The binder covered a patch on a nuclear transport factor 2 family protein from Mycobacteriaceae, made up of the N-terminal helix, the end of a nearby helix and a turn between strands.

Target: MSAEVNRALTLRFFDHWFSGRIDDALALVAEDFTFTVPGDPARFPLAGTYDRTGWTDMLARVGAVMPEGVSADILACVADDEQAVVVAHTFGTSRTGRRYDNDLCYVVRIADGRLASCREYLETIHANDVLAEGV

Starting binder: DELREILEEYKGTIEAILYYLEEDDDDYVDEDEAEEELREFLKEVLEDRGLEYDPEEVLEAVREFLENNDYDIKFWSRRDRRRRRRRQ

The predicted pose of the binder on its target:
Amino acid sequence: MSAEVNRALTLRFFDHWFSGRIDDALALVAEDFTFTVPGDPARFPLAGTYDRTGWTDMLARVGAVMPEGVSADILACVADDEQAVVVAHTFGTSRTGRRYDNDLCYVVRIADGRLASCREYLETIHANDVLAEGV
Amino acid sequence: DELREILEEYKGTIEAILYYLEEDDDDYVDEDEAEEELREFLKEVLEDRGLEYDPEEVLEAVREFLENNDYDIKFWSRRDRRRRRRRQ
């Protein structure tokens, strides 16, 4: 698939996701899609590899901590014929009034016109302090 | 037929492709660009599945798909837009 198609598909996935259109986001991923948060789960409970159901369960748990949702500003998206990289700033306010602000890098692999995997690299100390309570 | 079913299967991906074709964030999509991108997309899917189709049948299926799903996509020639710039 061309770099342009992979970039478009990736940006649309994030647009659906961060606009709360989760079913539309899922329509863009493979049936065996995996979402990975690298890290040591003993120290960062959000770390792990999630299938489609696991990912949506994680989003619901984060949503319980962040009742108004998490917003994202897409700062860059670079793609080639196999992958896309998204640089983003995500932010919001937790239900206990804590401010969440994080800088993230997502690495997306595309195959057969669908997202095959997404790896989320983020600053984990802040994420753990604010988000891991809902995990 | 099979081409129509494949296009319907990928409707979400196709929408994403068409949504991001424009350089100036306009809701309008160049019809020739849309046809070319979707022909190449469908050709790649067919190749990945080991299927061969007549190029004319692929083009006809793409044109039919675009016609049937043009409610939120407006087609115009990109070259005709020269007379209409945002800063005019």

The binder's first helix lay across the target's Val5, Ala8, Leu9, Leu11 and Arg12 and reached the turn at Asp112, Gly113 and Arg114, while its second helix met target Met1. All structures and changes in binding described here were computed, not measured. Each candidate was made by editing the incumbent, the best binder so far.

## Candidate 1

In Thr13→Ile/Glu37→Ile, the threonine had packed against target Leu9 and hydrogen-bonded to the Gly113 backbone, while the glutamate had only grazed target Val5. The pair was predicted to be severely damaging. No reliable pose emerged. Isoleucine has no side-chain hydrogen-bond donor, which may have mattered at 13, though either edit could have been responsible.

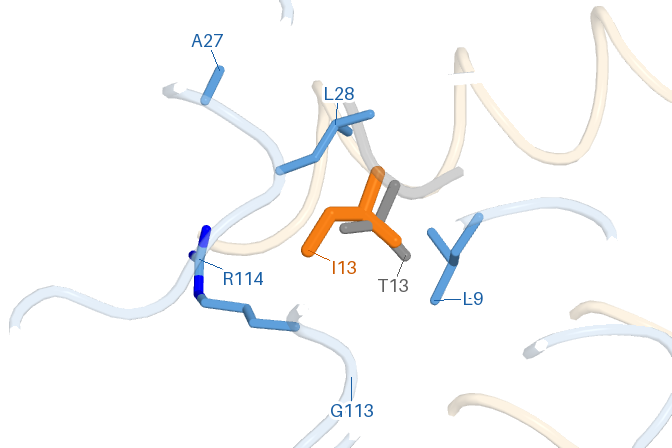
Thr13→Ile near target Leu9 and Gly113, with the old side chain gray, the new one orange and target residues blue. The close-ups each come from a single predicted structure, whose polar contacts are dashed; the text goes by what most predictions agree on, which may be fewer bonds.

## Candidate 2

Tyr10→Asp/Tyr20→Arg replaced one ring that lay on the target's turn, bonded to the Asp112 backbone, and another that covered target Ala8, Leu11 and Arg12. Predicted affinity was far lower, and the binder could not be placed with confidence. Besides removing two broad packing surfaces, the edits probably brought like charges toward Asp112 and Arg12.

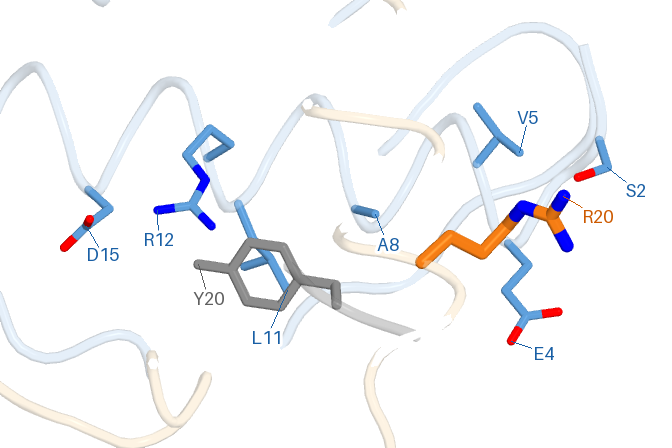
Tyr20→Arg beside target Ala8, Leu11 and Arg12.

## Candidate 3

Thr13→Gln/Glu37→Leu again changed the threonine against target Leu9 and Gly113 and the glutamate at the edge of Val5. This was predicted to be highly advantageous, and both edits were carried forward. Gln13 kept the original contacts and reached target Leu28, while Leu37 packed against target Glu4 and Val5. Longer reach with a polar tip, together with better nonpolar cover for Val5, plausibly explained the gain.

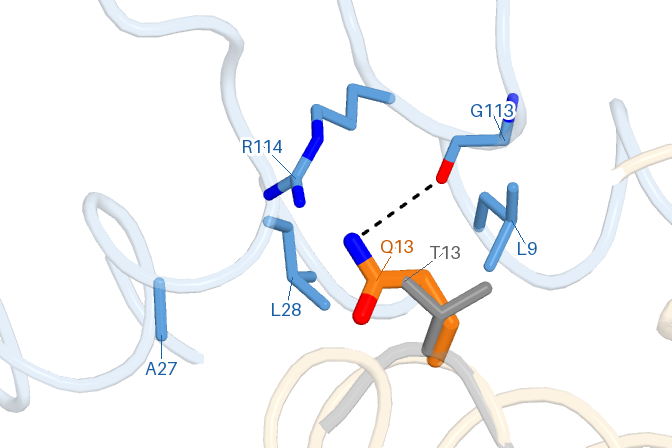
Thr13→Gln among target Leu9, Leu28 and Gly113.

## Candidate 4

Before Leu21→Glu/Glu44→Ile, the leucine had brushed target Glu4, and the glutamate had packed on target Met1 and bonded to its backbone. Predicted affinity was lower, so the incumbent stayed. Ile44 kept the packing without the bond, and Glu21 made no lasting contact, perhaps repelled by Glu4. Binder Tyr10, Tyr19 and Tyr20 also lost contacts, suggesting a wider disturbance.

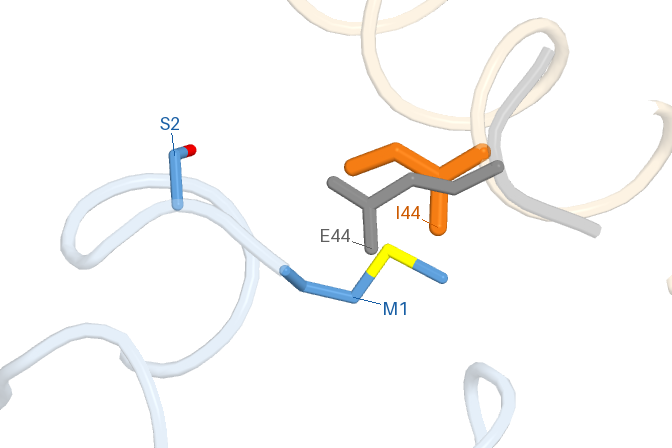
Glu44→Ile next to target Met1 and Ser2.

## Candidate 5

Gln13→Thr/Glu31→Pro/Glu44→Ser altered the glutamine spanning target Leu9, Leu28 and Gly113, a glutamate with no stable target contact, and the glutamate on target Met1. The combination was predicted to be very damaging, leaving no dependable pose. Threonine presumably gave up the glutamine's reach, and proline may have distorted the second helix.

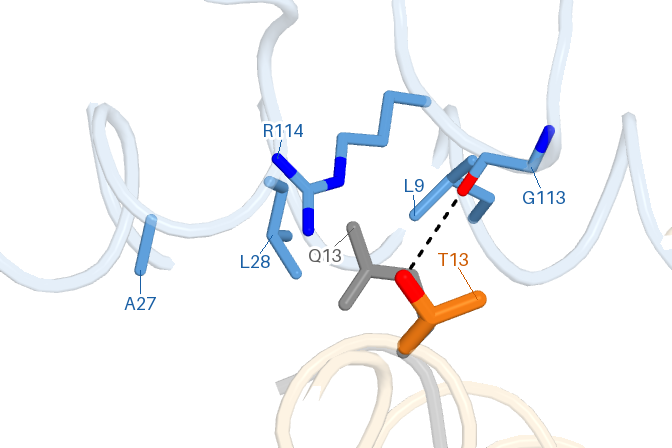
Gln13→Thr near target Leu9, Leu28 and Gly113.

## Candidate 6

With Ile6→Leu/Gly12→Pro, the isoleucine had made no steady target contact and the glycine had barely met target Leu28. Predicted affinity was higher, and this became the incumbent. Leu6 stayed off the target, but Pro12 packed against target Ala27. Binder Gln13 moved its hydrogen bond from Gly113 to the Ala27 backbone, and binder Arg49 paired with target Asp112. Proline often disrupts helices, but here its ring may have supplied surface that glycine lacked.

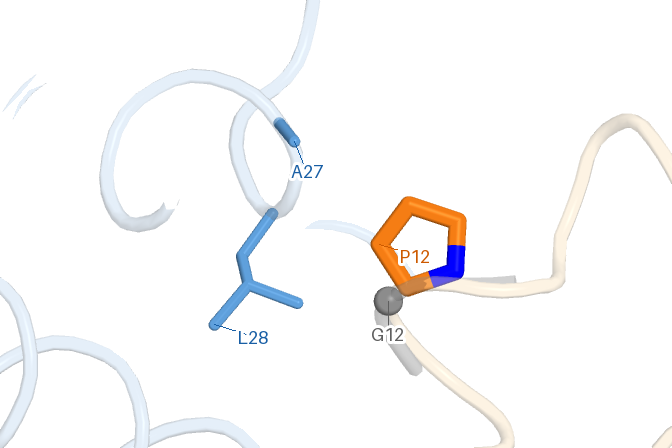
Gly12→Pro beside target Ala27 and Leu28.

## Candidate 7

Tyr19→Lys/Tyr20→Lys/Phe41→Tyr changed three aromatics. Tyr19 had rested on target Arg12, Tyr20 on Ala8, Leu11 and Arg12 with a bond to the Leu11 backbone, and Phe41 on Met1, Val5 and Gly113. The edits were predicted to be damaging. Lys19 hardly reached Arg12 and Lys20 retained only Ala8, whereas Tyr41 kept its packing and bonded to the Gly113 backbone. The likelier culprits were the lysines, which traded rings for positive charge beside an arginine.

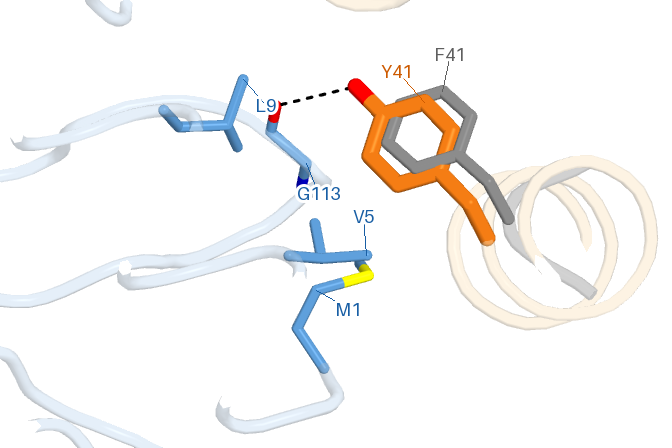
Phe41→Tyr among target Met1, Val5 and Gly113.

## Candidate 8

Ile17→Tyr/Phe41→Val enlarged a residue touching target Val5 and shrank the one covering Met1, Val5 and Gly113. Predicted affinity was much lower. Tyr17 added contact with target Leu9, but Val41 no longer reached Gly113. Moving bulk between these positions probably spoiled the fit around Val5.

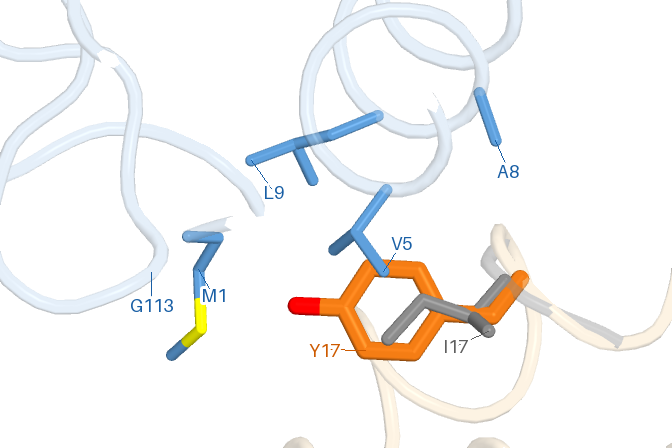
Ile17→Tyr near target Val5 and Leu9.

## Candidate 9

Tyr20→Phe/Leu21→Asn/Phe41→Met involved the tyrosine bonded to target Leu11, the leucine skimming Glu4 and the ring over Met1, Val5 and Gly113. The result was predicted to be severely damaging, and the pose shifted. Phe20 lost the bond and its contact with Arg12, Asn21 held no contact, and Met41 lost Gly113. Binder Glu15 also parted from Arg12. Weakening both helices' hold at once may have let the binder slide.

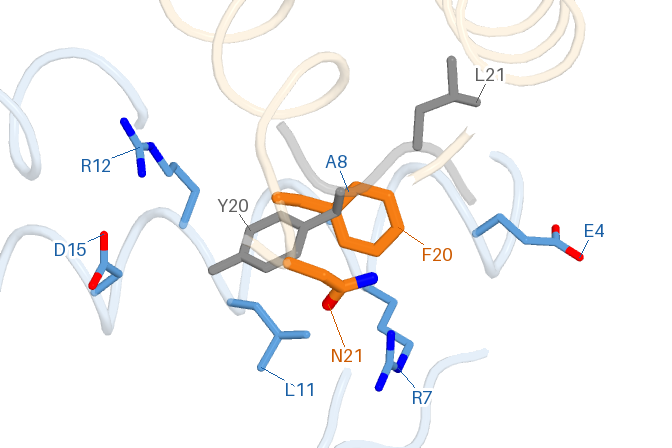
Tyr20→Phe and Leu21→Asn near target Glu4, Ala8, Leu11 and Arg12.

## Candidate 10

Asp24→Glu/Asp48→Glu lengthened two acids, the first without a steady partner and the second close to the like charge of target Asp112. The pair was predicted to be tolerated, without displacing the incumbent. Glu24 remained free, while Glu48 packed on Asp112 and bonded to its backbone. Continued repulsion may have offset those contacts.

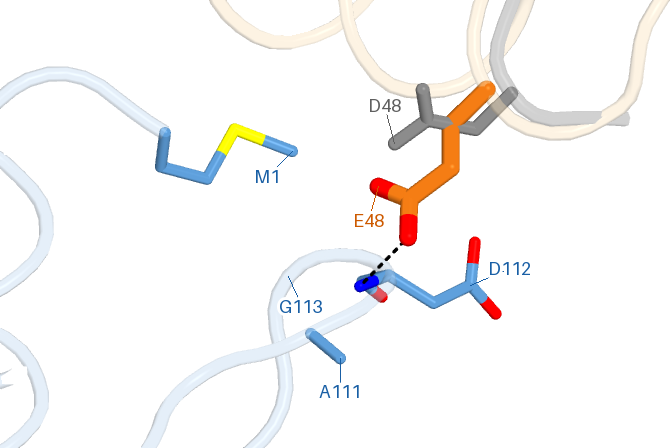
Asp48→Glu beside target Asp112 and Gly113.

## Candidate 11

In Tyr10→Phe/Asp24→Gln/Glu44→Ser, the tyrosine had covered the target's turn and bonded to Asp112 and Arg114, the aspartate had no regular partner, and the glutamate by now only packed on target Met1. The set was predicted to be advantageous, and all three edits were kept. Phe10 retained the packing without hydrogen bonds, suggesting that the ring mattered more than the hydroxyl. Ser44 bonded to the Met1 backbone, Gln24 stayed clear, and binder Asp48 gained contact with Asp112. Shedding two negative charges might also have helped.

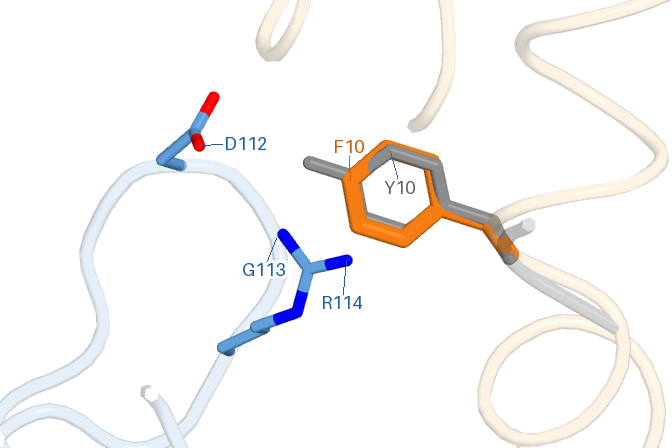
Tyr10→Phe against target Asp112, Gly113 and Arg114.

## Candidate 12

Asp25→Asn/Asp48→Lys replaced an acid with no lasting target contact and the one now packed against target Asp112 and bonded to its backbone. Predicted affinity was essentially unchanged, and neither edit was retained. Asn25 found no partner, and Lys48 packed on Asp112 without forming a salt bridge. Relief of repulsion perhaps balanced the hydrogen bonds lost here and at binder Gln13.

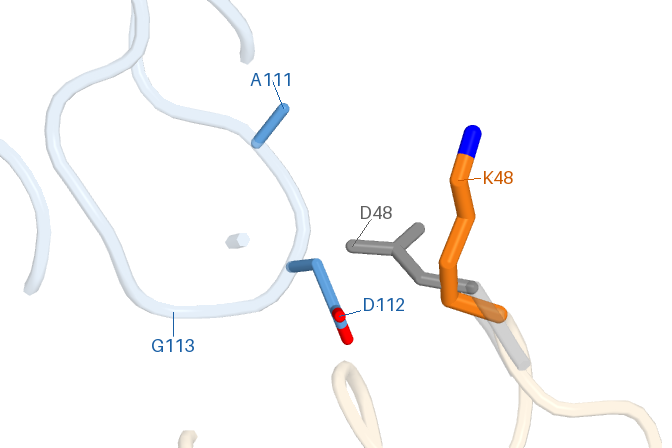
Asp48→Lys beside target Asp112.

## Candidate 13

Glu15→Tyr/Val45→Asn changed the salt-bridge partner of target Arg12 and a valine at the fringe of Met1, Asp112 and Gly113. Predicted affinity was lower. Tyr15 made no steady contact, leaving Arg12 without its acid, a plausible cost. Asn45 remained peripheral, but binder Phe10 and Asp48 lost contacts with Asp112, so it may also have unsettled that end.

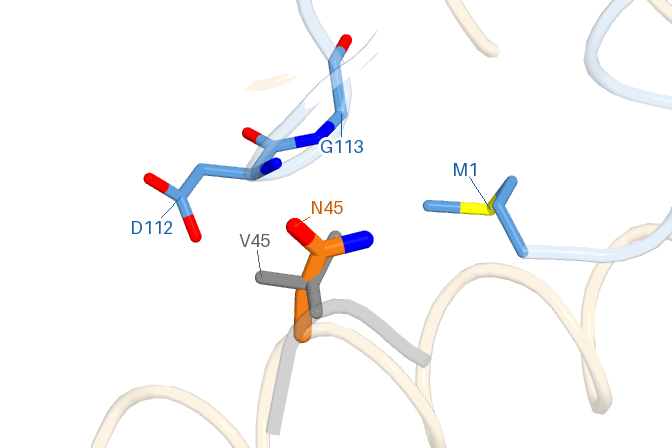
Val45→Asn near target Met1, Asp112 and Gly113.

## Candidate 14

Glu5→Ala/Lys11→Glu/Asp48→Lys altered two binder residues lacking stable target contacts, along with the aspartate against target Asp112. Together they were predicted to be damaging. Ala5 and Glu11 stayed off the target, and this time Lys48 did form a salt bridge with Asp112. However, binder Phe10 lost Asp112 and Gln13 lost its bond to Ala27. The contacts did not reveal which edit was responsible.

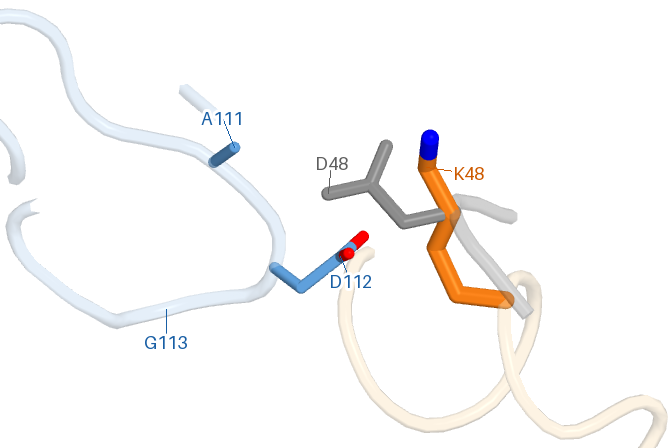
Asp48→Lys near target Ala111, Asp112 and Gly113.

## Candidate 15

Lys11→Glu/Tyr19→Glu put acids in place of a lysine with no steady contact and the tyrosine resting on target Arg12. Both together were predicted to be tolerated, and the incumbent stood. Glu11 touched nothing consistently. Glu19 packed on Arg12 and formed a salt bridge, but binder Glu15 lost its own, so the arginine apparently just exchanged partners.

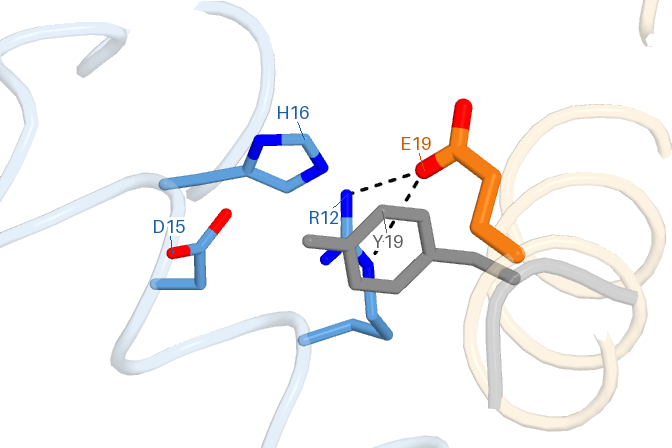
Tyr19→Glu near target Arg12, Asp15 and His16.

## Candidate 16

Before Tyr20→Phe/Leu37→Arg, the tyrosine had lain on target Glu4, Ala8 and Leu11, and the leucine on Glu4 and Val5. Predicted affinity was lower than the incumbent's. Phe20 kept Ala8 and Leu11 while swapping Glu4 for Arg12, and Arg37 touched only Glu4. Uncovering Val5 was a likely cost, although the missing hydroxyl could have contributed.

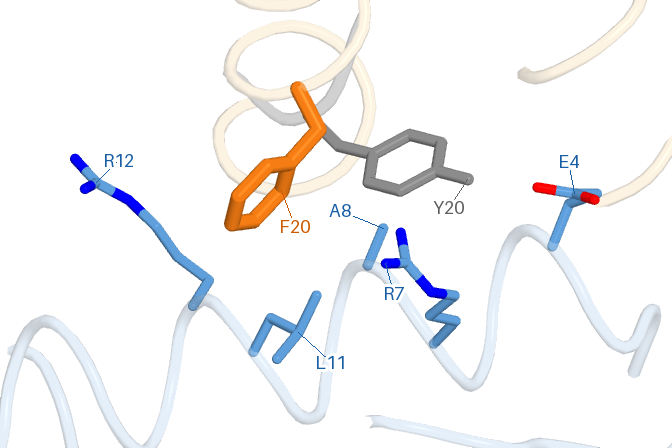
Tyr20→Phe among target Glu4, Ala8, Leu11 and Arg12.

## Candidate 17

Gln13→Glu/Leu37→Tyr/Phe41→Lys replaced the glutamine contacting target Leu9, Ala27 and Leu28, plus two residues covering Val5. This was predicted to be highly damaging, and the binder adopted a different pose. Glu13 landed on Met1 and the turn, near the like-charged Asp112, while Tyr37 only grazed Glu4 and Lys41 had no steady contact. Charging two packed positions probably helped dismantle the original interface.

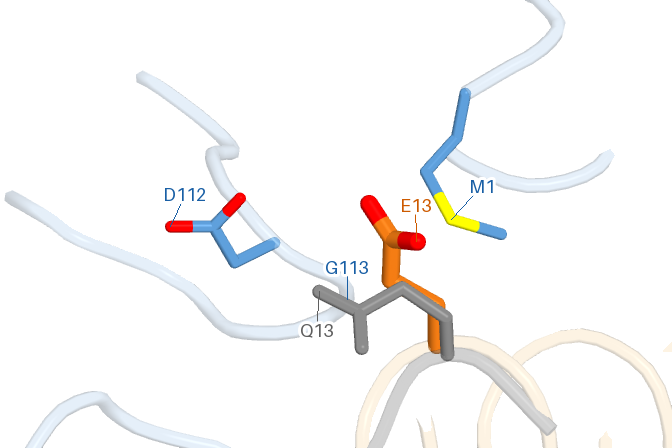
Gln13→Glu near target Met1, Asp112 and Gly113, with the old binder laid onto the new pose.

## Candidate 18

Tyr19→Glu/Asp48→Lys/Asp70→Ala changed the tyrosine on target Arg12, the aspartate against Asp112 and a third-helix residue without steady target contact. Predicted affinity stayed about level, and the edits were not kept. Glu19 again took over the Arg12 salt bridge from binder Glu15. Neither Lys48 nor Ala70 held a contact, suggesting that position 48 contributed little.

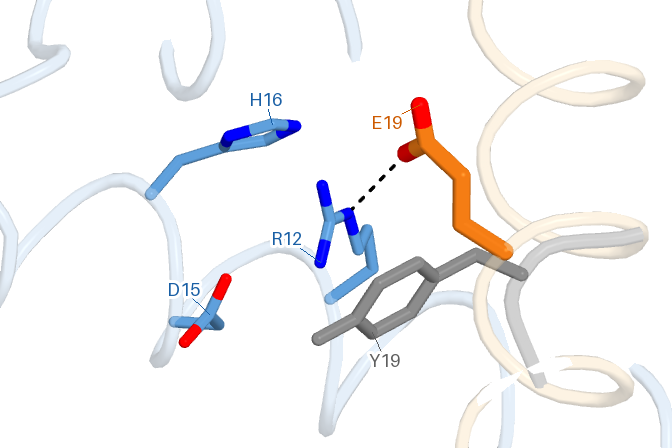
Tyr19→Glu beside target Arg12.

## The final design

The best design was candidate 11, carrying Ile6→Leu/Tyr10→Phe/Gly12→Pro/Thr13→Gln/Asp24→Gln/Glu37→Leu/Glu44→Ser. Its predicted affinity was far higher than the starting binder's, and its interface was modelled with confidence.

Final binder: DELRELLEEFKPQIEAILYYLEEQDDDYVDEDEAEELLREFLKSVLEDRGLEYDPEEVLEAVREFLENNDYDIKFWSRRDRRRRRRRQ

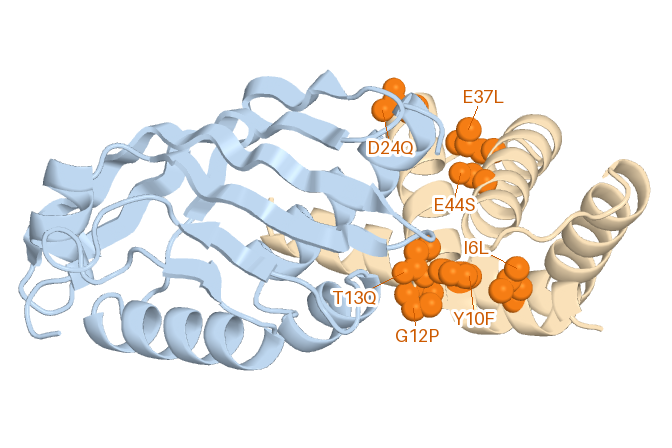
The final complex, with the target pale blue, the binder pale orange and side chains that differ from the start as orange spheres.

Because edits always came in groups, individual preferences remained inferences. The predictions favored nonpolar cover for target Val5 from binder Ile17, Leu37 and Phe41, with aromatic rings on either side: Phe10 on the turn and Tyr20 over Ala8 and Leu11. They also favored a long, neutral, polar Gln13 reaching target Leu9, Leu28 and the Ala27 backbone, with Pro12 beside it and a small Ser44 bonding to Met1.

Around the rim, the models favored one acidic partner for target Arg12, at binder position 15 or 19. Binder Glu9 paired with target Arg114 and Arg49 with Asp112, though neither was edited, while position 48 accepted either charge. The changes to avoid, on these predictions, were charges at binder positions 10, 13, 20 and 41, arginine in place of Leu37, and loss of the ring at 41. A new salt bridge or hydrogen bond did not raise predicted affinity when packing was surrendered elsewhere.